How does a binder grip a small protein whose exposed helices mix greasy side chains with long, charged ones? It must cover nonpolar surface without stranding a charge or a backbone group that would otherwise bond to water. Our target is a DUF3173 family protein from Lactobacillus, and our binder is a nanobody, numbered sequentially along its chain rather than by an antibody scheme. All structures and binding outcomes here come from computation, and none is measured.

Target sequence: MKKEFVDYNDLRKLGFGENQARRIIRITKQTLVKAGYGFYNGRRVGLVPYTAVCKILALPDKEGDRNANN

Starting nanobody: QVQLVESGGGLVQAGGSLRLSCAASGFTDVPINAHWYRQAPGKEREWVAAISLLIDIAHYADSVKGRFTISRDNAKNTVYLQMNSLKPEDTAVYYCNVGTFGGYGPFREYWGQGTQVTVSS

Structure prediction before any mutation:
Amino acid sequence: MKKEFVDYNDLRKLGFGENQARRIIRITKQTLVKAGYGFYNGRRVGLVPYTAVCKILALPDKEGDRNANN
Amino acid sequence: QVQLVESGGGLVQAGGSLRLSCAASGFTDVPINAHWYRQAPGKEREWVAAISLLIDIAHYADSVKGRFTISRDNAKNTVYLQMNSLKPEDTAVYYCNVGTFGGYGPFREYWGQGTQVTVSS
């Protein structure tokens, strides 16, 4: 199942730790605000675009492509 | 104007080492990731390594894990690829790729012109 947007719990399911998942969400929102998407500055919900997270993590943005040995 | 300049390529014997550099300048957008790719003659371009510039997490293709290390120096706006235990199969043109977010469009990519690495047996 594909998600267009991901939150903290989604990142935890991918194997990120608590602090790591929170940091990823925070940095993604900050980056989007810097890129002109001010909507992300005012939201309390930690839902961010999956493709933005993938690019910030330097992962391929196609789902499931984290190497076969994840 | 964005410029990516690779350097450090050359001819080396198998088992040897090289360090590639990708010097970046002219960015007005936020650099968020960097990649190294390579392309051997007659083959499709192959992803080699990636680094998140914001979180400092690195990723490697299986064929280079344990031999190659991607790193960066933010003070110099430079990304490196340290290549150890080189094999003839590593012979290729190596390309640097930097990804950014900007004021329009969520993502842009920039490519260097490539640097040749030749590993002789």
């Amino acid at each position: 199942m594909k998600k267009e947007f991901v939150d903290y719990n989604d990142l935890r399911k991918l194997g990120f730790g608590e602090n790591q998942a929170r940091r990823i969400i925070r940095i993604t929102k900050q980056t989007l605000v810097k890129a002109g998407y001010g909507f992300y500055n005012g939201r309390r919900v930690g839902l961010v675009p999956y493709t933005a997270v993938c690019k910030i993590l330097a992962l391929p943005d196609k789902e499931g492509d984290r190497n076969a040995n994840n | 104007q964005v410029q990516l300049v690779e350097s450090g390529g050359g001819l080396v014997q198998a088992g040897g080492s090289l360090r590639l550099s990708c010097a970046a300048s002219g960015f007005t957008d936020v650099p968020i990731n960097a990649h190294w790719y390579r392309q051997a003659p007659g083959k499709e371009r192959e992803w080699v390594a990636a680094i998140s510039l914001l979180i400092d997490i690195a990723h490697y293709a299986d064929s280079v894990k344990g031999r190659f290390t991607i790193s960066r120096d933010n003070a110099k706006n430079t990304v490196y690829l340290q290549m150890n235990s080189l094999k003839p199969e590593d012979t290729a043109v190596y390309y640097c790729n930097v990804g950014t977010f900007g004021g329009y469009g969520p993502f842009r990519e920039y490519w260097g012109q490539g640097t040749q690495v030749t590993v002789s047996s």

Each variant is compared with the parent sequence, meaning the best design so far. All mutations are in the binder, within its recognition loops CDR1, CDR2 and CDR3.

Q: Ile55 in CDR2 rests against target Ile24, Ile27 and Ile56. In CDR3, Gly103 grazes target Ala35 and Glu109 has no steady partner. What is the expected outcome of I55F, G103Y and E109K?

A: Probably improved binding, and this becomes the parent sequence. Phe55 keeps the isoleucine contacts and adds target Arg23 and Leu57, while Tyr103 still only grazes Ala35. Lys109 hydrogen-bonds to the backbone of target Asn70, and binder Gly105 gains a backbone bond to target Tyr37. Wider nonpolar coverage and the new bonds may both contribute.

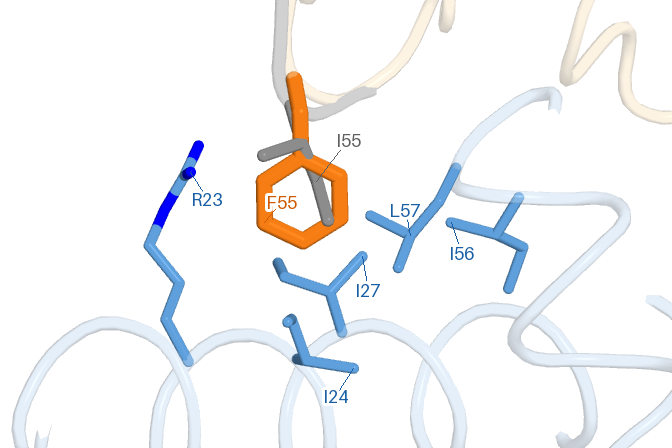
I55F near target Arg23, Ile24, Ile27, Ile56 and Leu57, with the old side chain gray, the new one orange and target residues blue. These views use one predicted model apiece and draw its polar contacts as dashes; a bond that most other predictions lack is treated as absent in the text.

Q: Leu54 in CDR2 touches target Ile27 and Ile56, Tyr104 in CDR3 bonds backbone to backbone with target Ala35 and leans on Gly36, and Lys109 holds target Asn70. Which way do L54I, Y104P and K109Q shift affinity?

A: Downward; affinity likely drops. Ile54 loses Ile27, Gln109 loses Asn70, and Pro104, which has no backbone NH to donate, merely brushes target Tyr37. Any of these losses could matter.

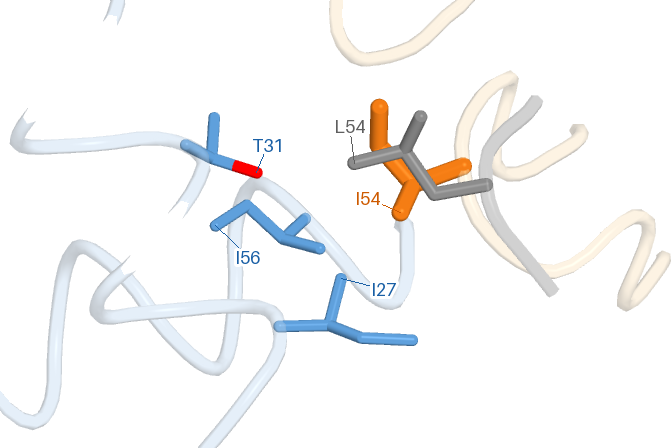
L54I beside target Ile27, Thr31 and Ile56.

Q: Ile57 in CDR2 skims target Leu57, and Gly105 in CDR3 has its backbone bond to target Tyr37. Are I57L and G105L expected to enhance or reduce affinity?

A: Expected to do neither, so the parent sequence stays. The contact at 57 remains light, while Leu105 loses the bond and binder Phe101 leaves target Ile56. Those interactions may be dispensable.

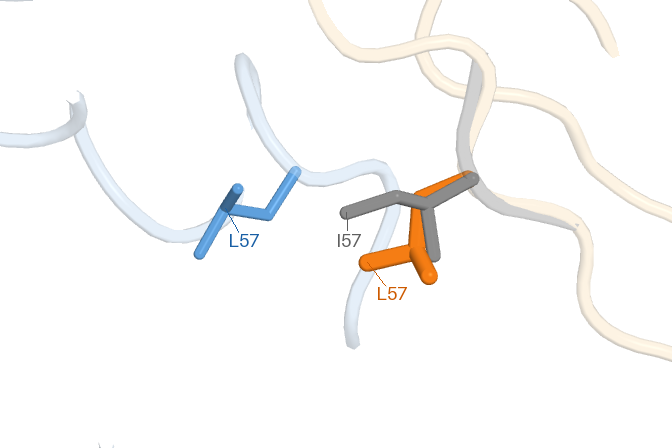
I57L beside target Leu57.

Q: Phe101 in CDR3 lies among target Thr31, Leu32, Ala52, Lys55 and Ile56. Would F101L be preferred over the parent sequence?

A: No, the parent is predicted to bind better. Leu101 reaches only Thr31 and Ala35, presumably leaving unfilled the space that the ring covered.

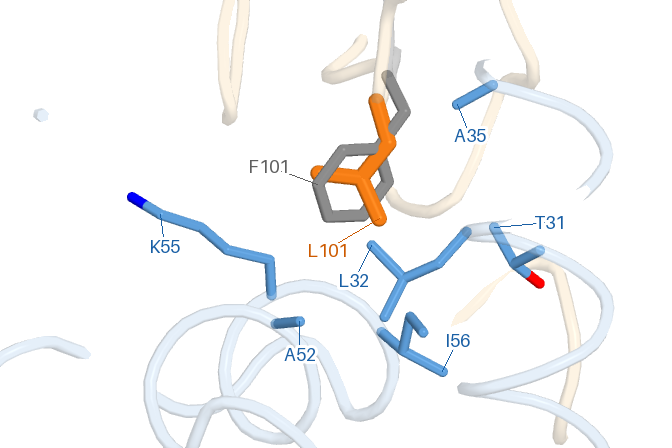
F101L among target Thr31, Leu32, Ala35, Ala52, Lys55 and Ile56.

Q: Ile32 in CDR1 sits against target Lys55 and Ile56, and Pro106 in CDR3 brushes target Tyr37. Would I32T and P106M be worth keeping?

A: No, predicted binding declines. Thr32 loses Lys55 and Met106 finds no steady partner. Threonine may be too small and polar here, or the loop may miss proline's stiffness.

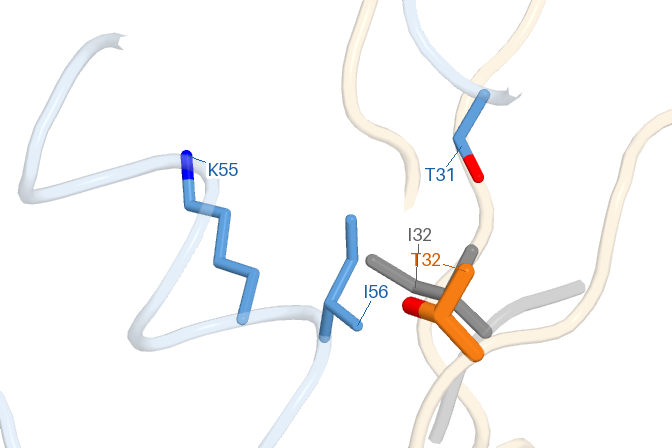
I32T near target Thr31, Lys55 and Ile56.

Q: Lys109 lies against target Asn70 and bonds to its backbone. Is K109D likely to hurt the interaction?

A: Yes, it likely does. Asp109 makes no steady contact, and binder Phe101 again slips off target Ile56. Like the original glutamate, aspartate cannot donate a side-chain hydrogen bond, and its negative charge may suit the target's C-terminus poorly.

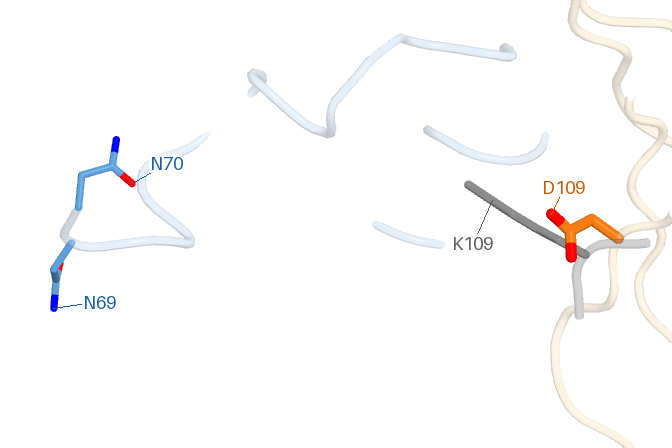
K109D near target Asn69 and Asn70.

Q: Tyr103 grazes target Ala35, while Tyr104 bonds to that residue's backbone and touches Gly36. What should we expect from Y103W and Y104V?

A: Probably diminished binding. Trp103 only skims target Lys34, and Val104 disengages. Binder Gly105 and Lys109 lose their hydrogen bonds too, suggesting that much of CDR3 is displaced.

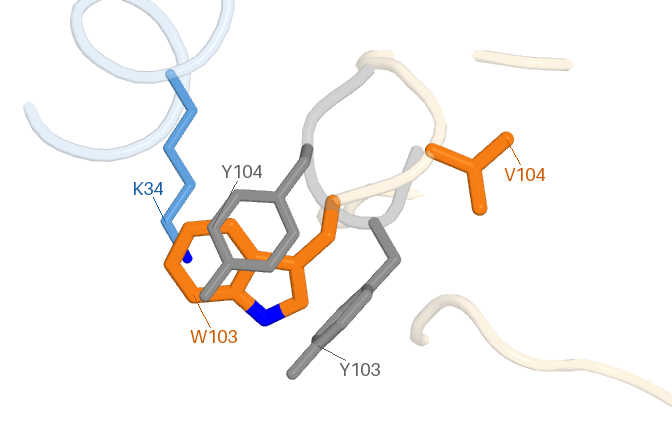
Y103W and Y104V near target Lys34, with the old binder laid onto the new pose.

Q: Ile32 and Phe101 both touch target Lys55 and Ile56, with the ring also reaching Thr31, Leu32 and Ala52. Which way do I32L and F101L together move affinity?

A: Upward; affinity likely rises, giving a new parent sequence. Binder Leu32 keeps its predecessor's partners, while Leu101 touches only target Ala35. Binder Phe107 gains target Thr51 and Ala52, and the nanobody's framework Tyr37 bonds to the backbone of target Arg66. Since F101L alone is unfavorable, I32L appears to make the difference, perhaps by letting the loops settle differently.

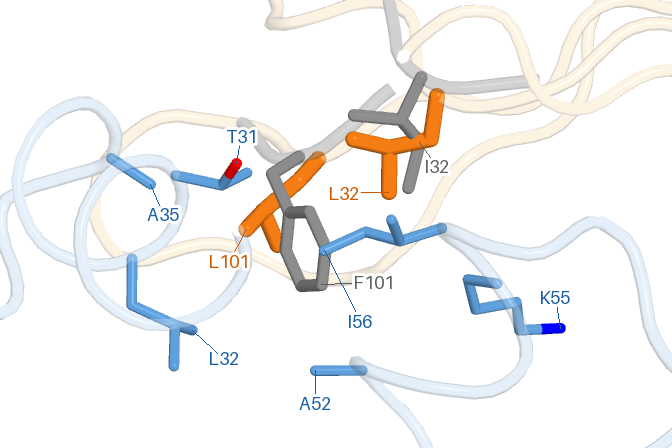
F101L and I32L among target Thr31, Leu32, Ala35, Ala52, Lys55 and Ile56.

Q: Asn33 in CDR1 hydrogen-bonds to the backbone of target Lys55 and touches Ala58. Should N33E enhance or reduce affinity?

A: It is expected to reduce it sharply. Glu33 touches both residues but loses the bond, and binder Tyr37 and His59 let go of target Arg66. A nearby lysine may look inviting for an acid, but glutamate cannot replace asparagine as a donor to a backbone carbonyl.

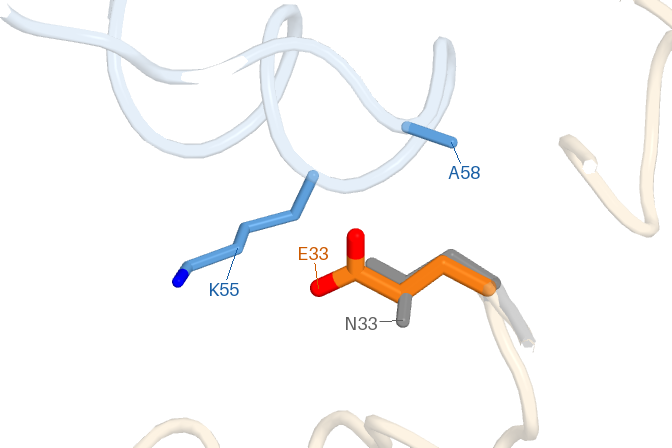
N33E beside target Lys55 and Ala58.

Q: Asn33 has that same backbone bond, and Phe107 in CDR3 covers target Thr51, Ala52 and Lys55. Would a variant with N33R and F107L be preferred?

A: No, the parent is predicted to bind far better. The variant cannot be placed reliably on the target, so contacts offer no explanation. A long cation beside Lys55 is one suspect, and the missing ring is another.

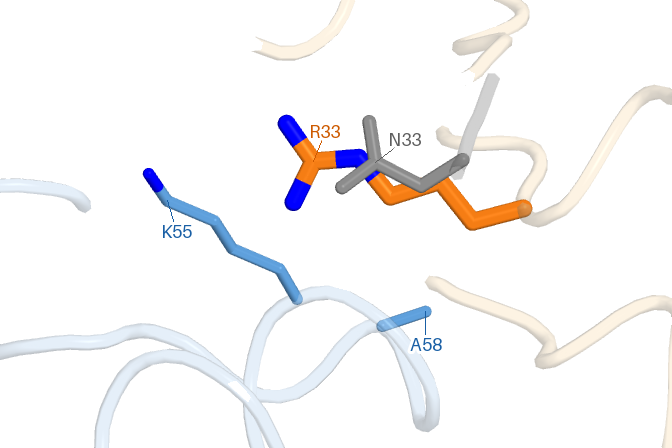
N33R with target Lys55 and Ala58.

Q: His59 in CDR2 bonds to the backbone of target Leu57 and Ala58 and touches Leu59 and Arg66. Tyr104 now bonds to target Ala35 and Gly36 and leans on Tyr37. Are H59W and Y104T worth adopting?

A: No, predicted binding falls steeply. Trp59 loses the Ala58 bond and Arg66, and Thr104 retains only the Ala35 bond. Binder Tyr37 and Trp47 also release Arg66, so the damage may extend into the framework contacts.

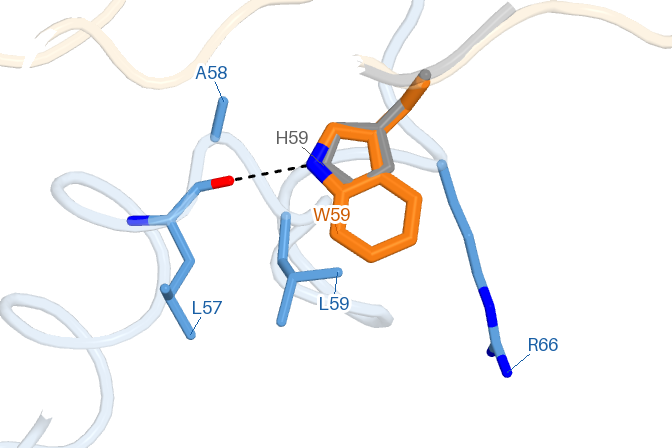
H59W near target Leu57, Ala58, Leu59 and Arg66.

Q: Ile51 in CDR2 just reaches target Ala58. Is I51L likely to hurt?

A: No, the interaction probably stays the same, and we keep the parent sequence. Leu51 is equally peripheral, so its shape presumably matters little to the target.

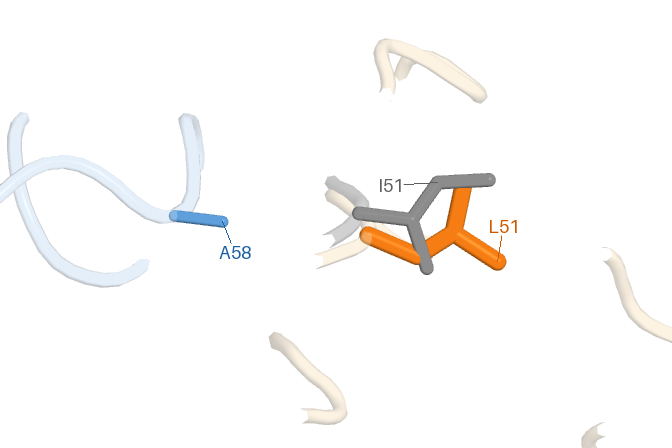
I51L beside target Ala58.

Q: Asp56 in CDR2 has no steady target contact. What is the expected outcome of D56P?

A: Probably improved binding, and this becomes the parent sequence. Pro56 only brushes target Arg23, but its neighbors move. Binder Phe55 trades target Ile27 and Ile56 for Gln20, and binder Ile57 settles against target Leu57. Proline may help by holding the loop in a favorable shape.

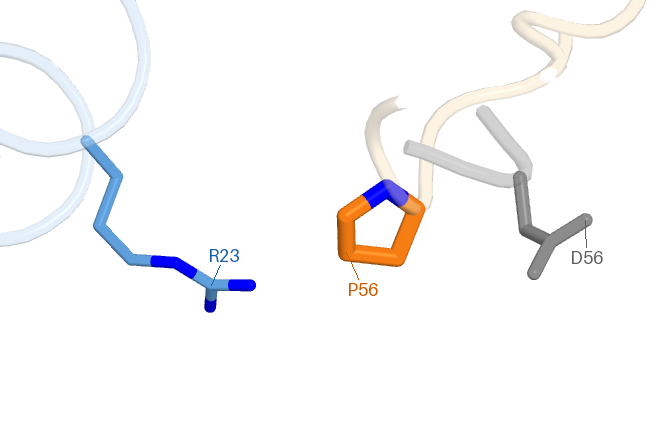
D56P beside target Arg23.

Q: Asn33 bonds to the backbone of target Lys55, and Tyr103 now rests on target Ala35 and Gly36. In which direction do N33S and Y103N shift affinity?

A: Downward; affinity likely drops. Ser33 keeps target Ala58 but seems too short for the bond, and Asn103 merely skims target Lys34 and Ala35. Binder Ile57 gains target Phe16, apparently too little compensation.

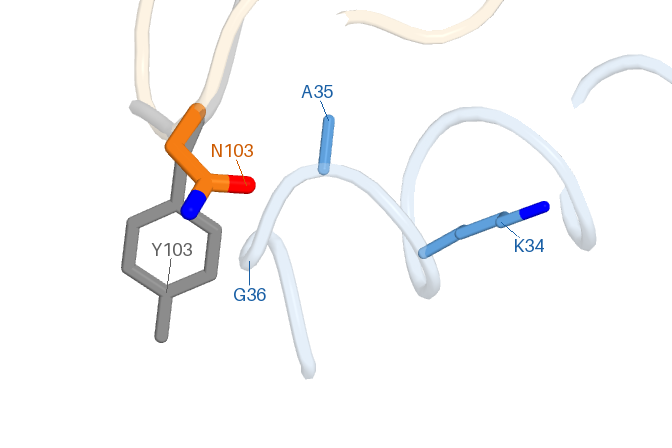
Y103N near target Lys34, Ala35 and Gly36.

Q: Binder Leu32 touches target Lys55 and Ile56, while Tyr103 and Tyr104 cover the target from Ala35 to Tyr37. Are L32V, Y103I and Y104R expected to be enhancing or reducing?

A: Expected to be reducing. Val32 and Ile103 keep their partners, but Arg104 disengages, binder Leu101 leaves target Ala35, and Phe107 leaves Thr51 and Ala52. A loosened CDR3 plausibly outweighs the contacts that binder Val30 gains with target Thr31, Lys34 and Ala35.

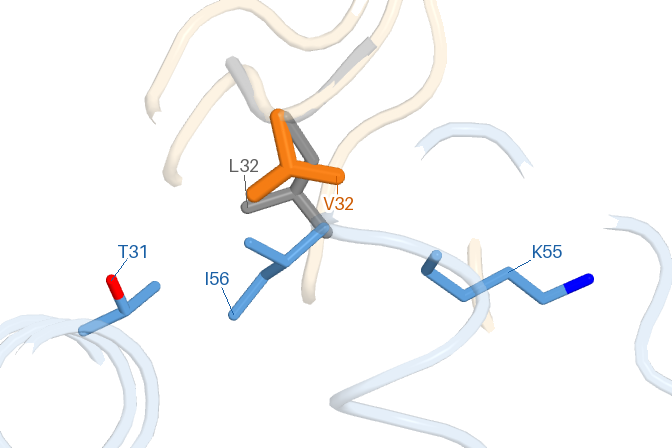
L32V near target Thr31, Lys55 and Ile56.

Q: Binder Leu32 meets target Lys55 and Ile56, and Pro56 brushes target Arg23. Would L32I with P56K be preferred over the parent sequence?

A: No, the parent is predicted to bind much better. Ile32 keeps the same partners and Lys56 has none. Binder Phe55 returns to its earlier position, Ile57 leaves target Leu57, and Phe107 loses target Thr51. Both mutations remove residues associated with earlier gains, and lysine may also be unwelcome near Arg23.

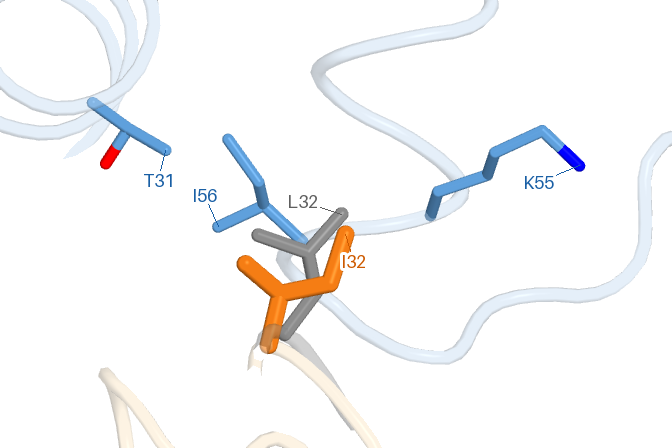
L32I near target Thr31, Lys55 and Ile56.

Q: Tyr104 engages target Ala35, Gly36 and Tyr37, and Phe107 covers target Thr51, Ala52 and Lys55. Would Y104H and F107L be worth keeping?

A: No, predicted binding declines. His104 keeps the Ala35 bond and swaps the Gly36 bond for a backbone bond to Tyr37, while Leu107 touches only Lys55. Lost aromatic surface at either position could be responsible.

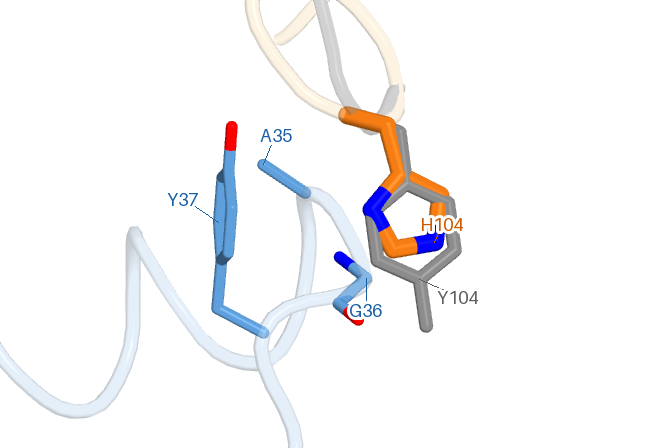
Y104H near target Ala35, Gly36 and Tyr37.

Q: Leu54 lies against target Ile27 and Ile56, and Tyr103 against target Ala35 and Gly36. Are L54K and Y103P likely to hurt?

A: Yes, they likely do, and the parent sequence stands. Lys54 keeps both contacts but brings its charge near target Lys34, and Pro103 only grazes Ala35. Binder Tyr104 also eases off target Tyr37. Repulsion and a distorted CDR3 are both plausible causes.

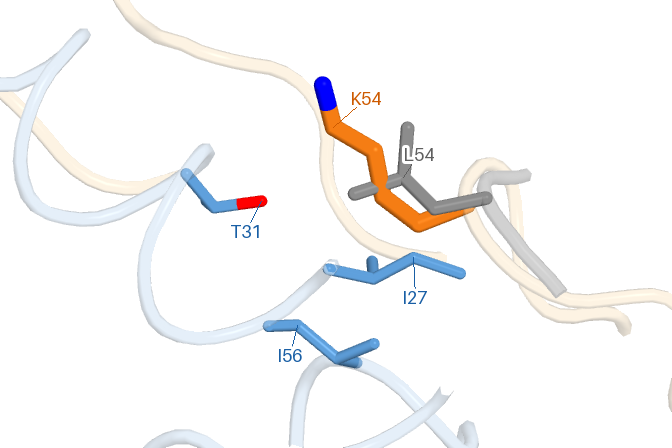
L54K near target Ile27, Thr31 and Ile56.

The best design carries I32L, I55F, D56P, F101L, G103Y and E109K. It has a confidently modelled interface and is predicted to bind far better than the starting nanobody.

Final sequence: QVQLVESGGGLVQAGGSLRLSCAASGFTDVPLNAHWYRQAPGKEREWVAAISLLFPIAHYADSVKGRFTISRDNAKNTVYLQMNSLKPEDTAVYYCNVGTLGYYGPFRKYWGQGTQVTVSS

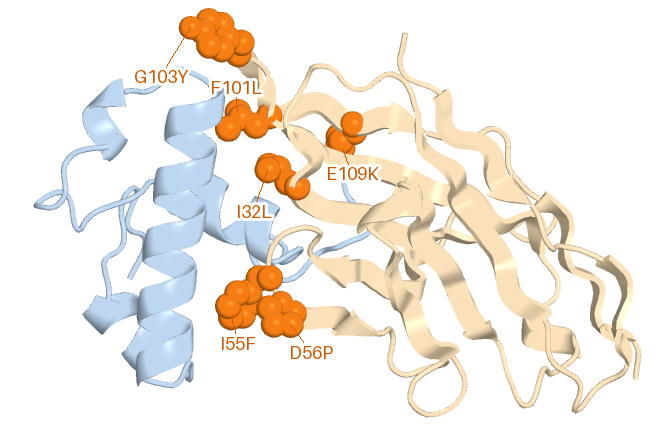
The final complex, with the target pale blue, the binder pale orange and the side chains that differ from the start as orange spheres.

So what does this target want? The predictions favor nonpolar side chains against its helices: leucine at binder positions 32 and 54 around target Ile56, Phe55 near target Ile24, and Phe107 over target Thr51 and Ala52. Proline at 56 seems to support that arrangement, while leucine at 101 is favored only alongside leucine at 32.

They also favor well-placed hydrogen bonds to the target's backbone, from binder Asn33, Ser52, His59, Tyr104 and Lys109, with Tyr103 covering target Ala35 and Gly36 and framework Tyr37 and Trp47 meeting target Arg66. Binder positions 51 and 57 appear to tolerate leucine. The predictions argue against an acid at 33 or 109 and, less certainly because those mutations come in combination, against smaller side chains at 32 or 107, replacing Tyr104, and new positive charges beside the target's lysines and arginines.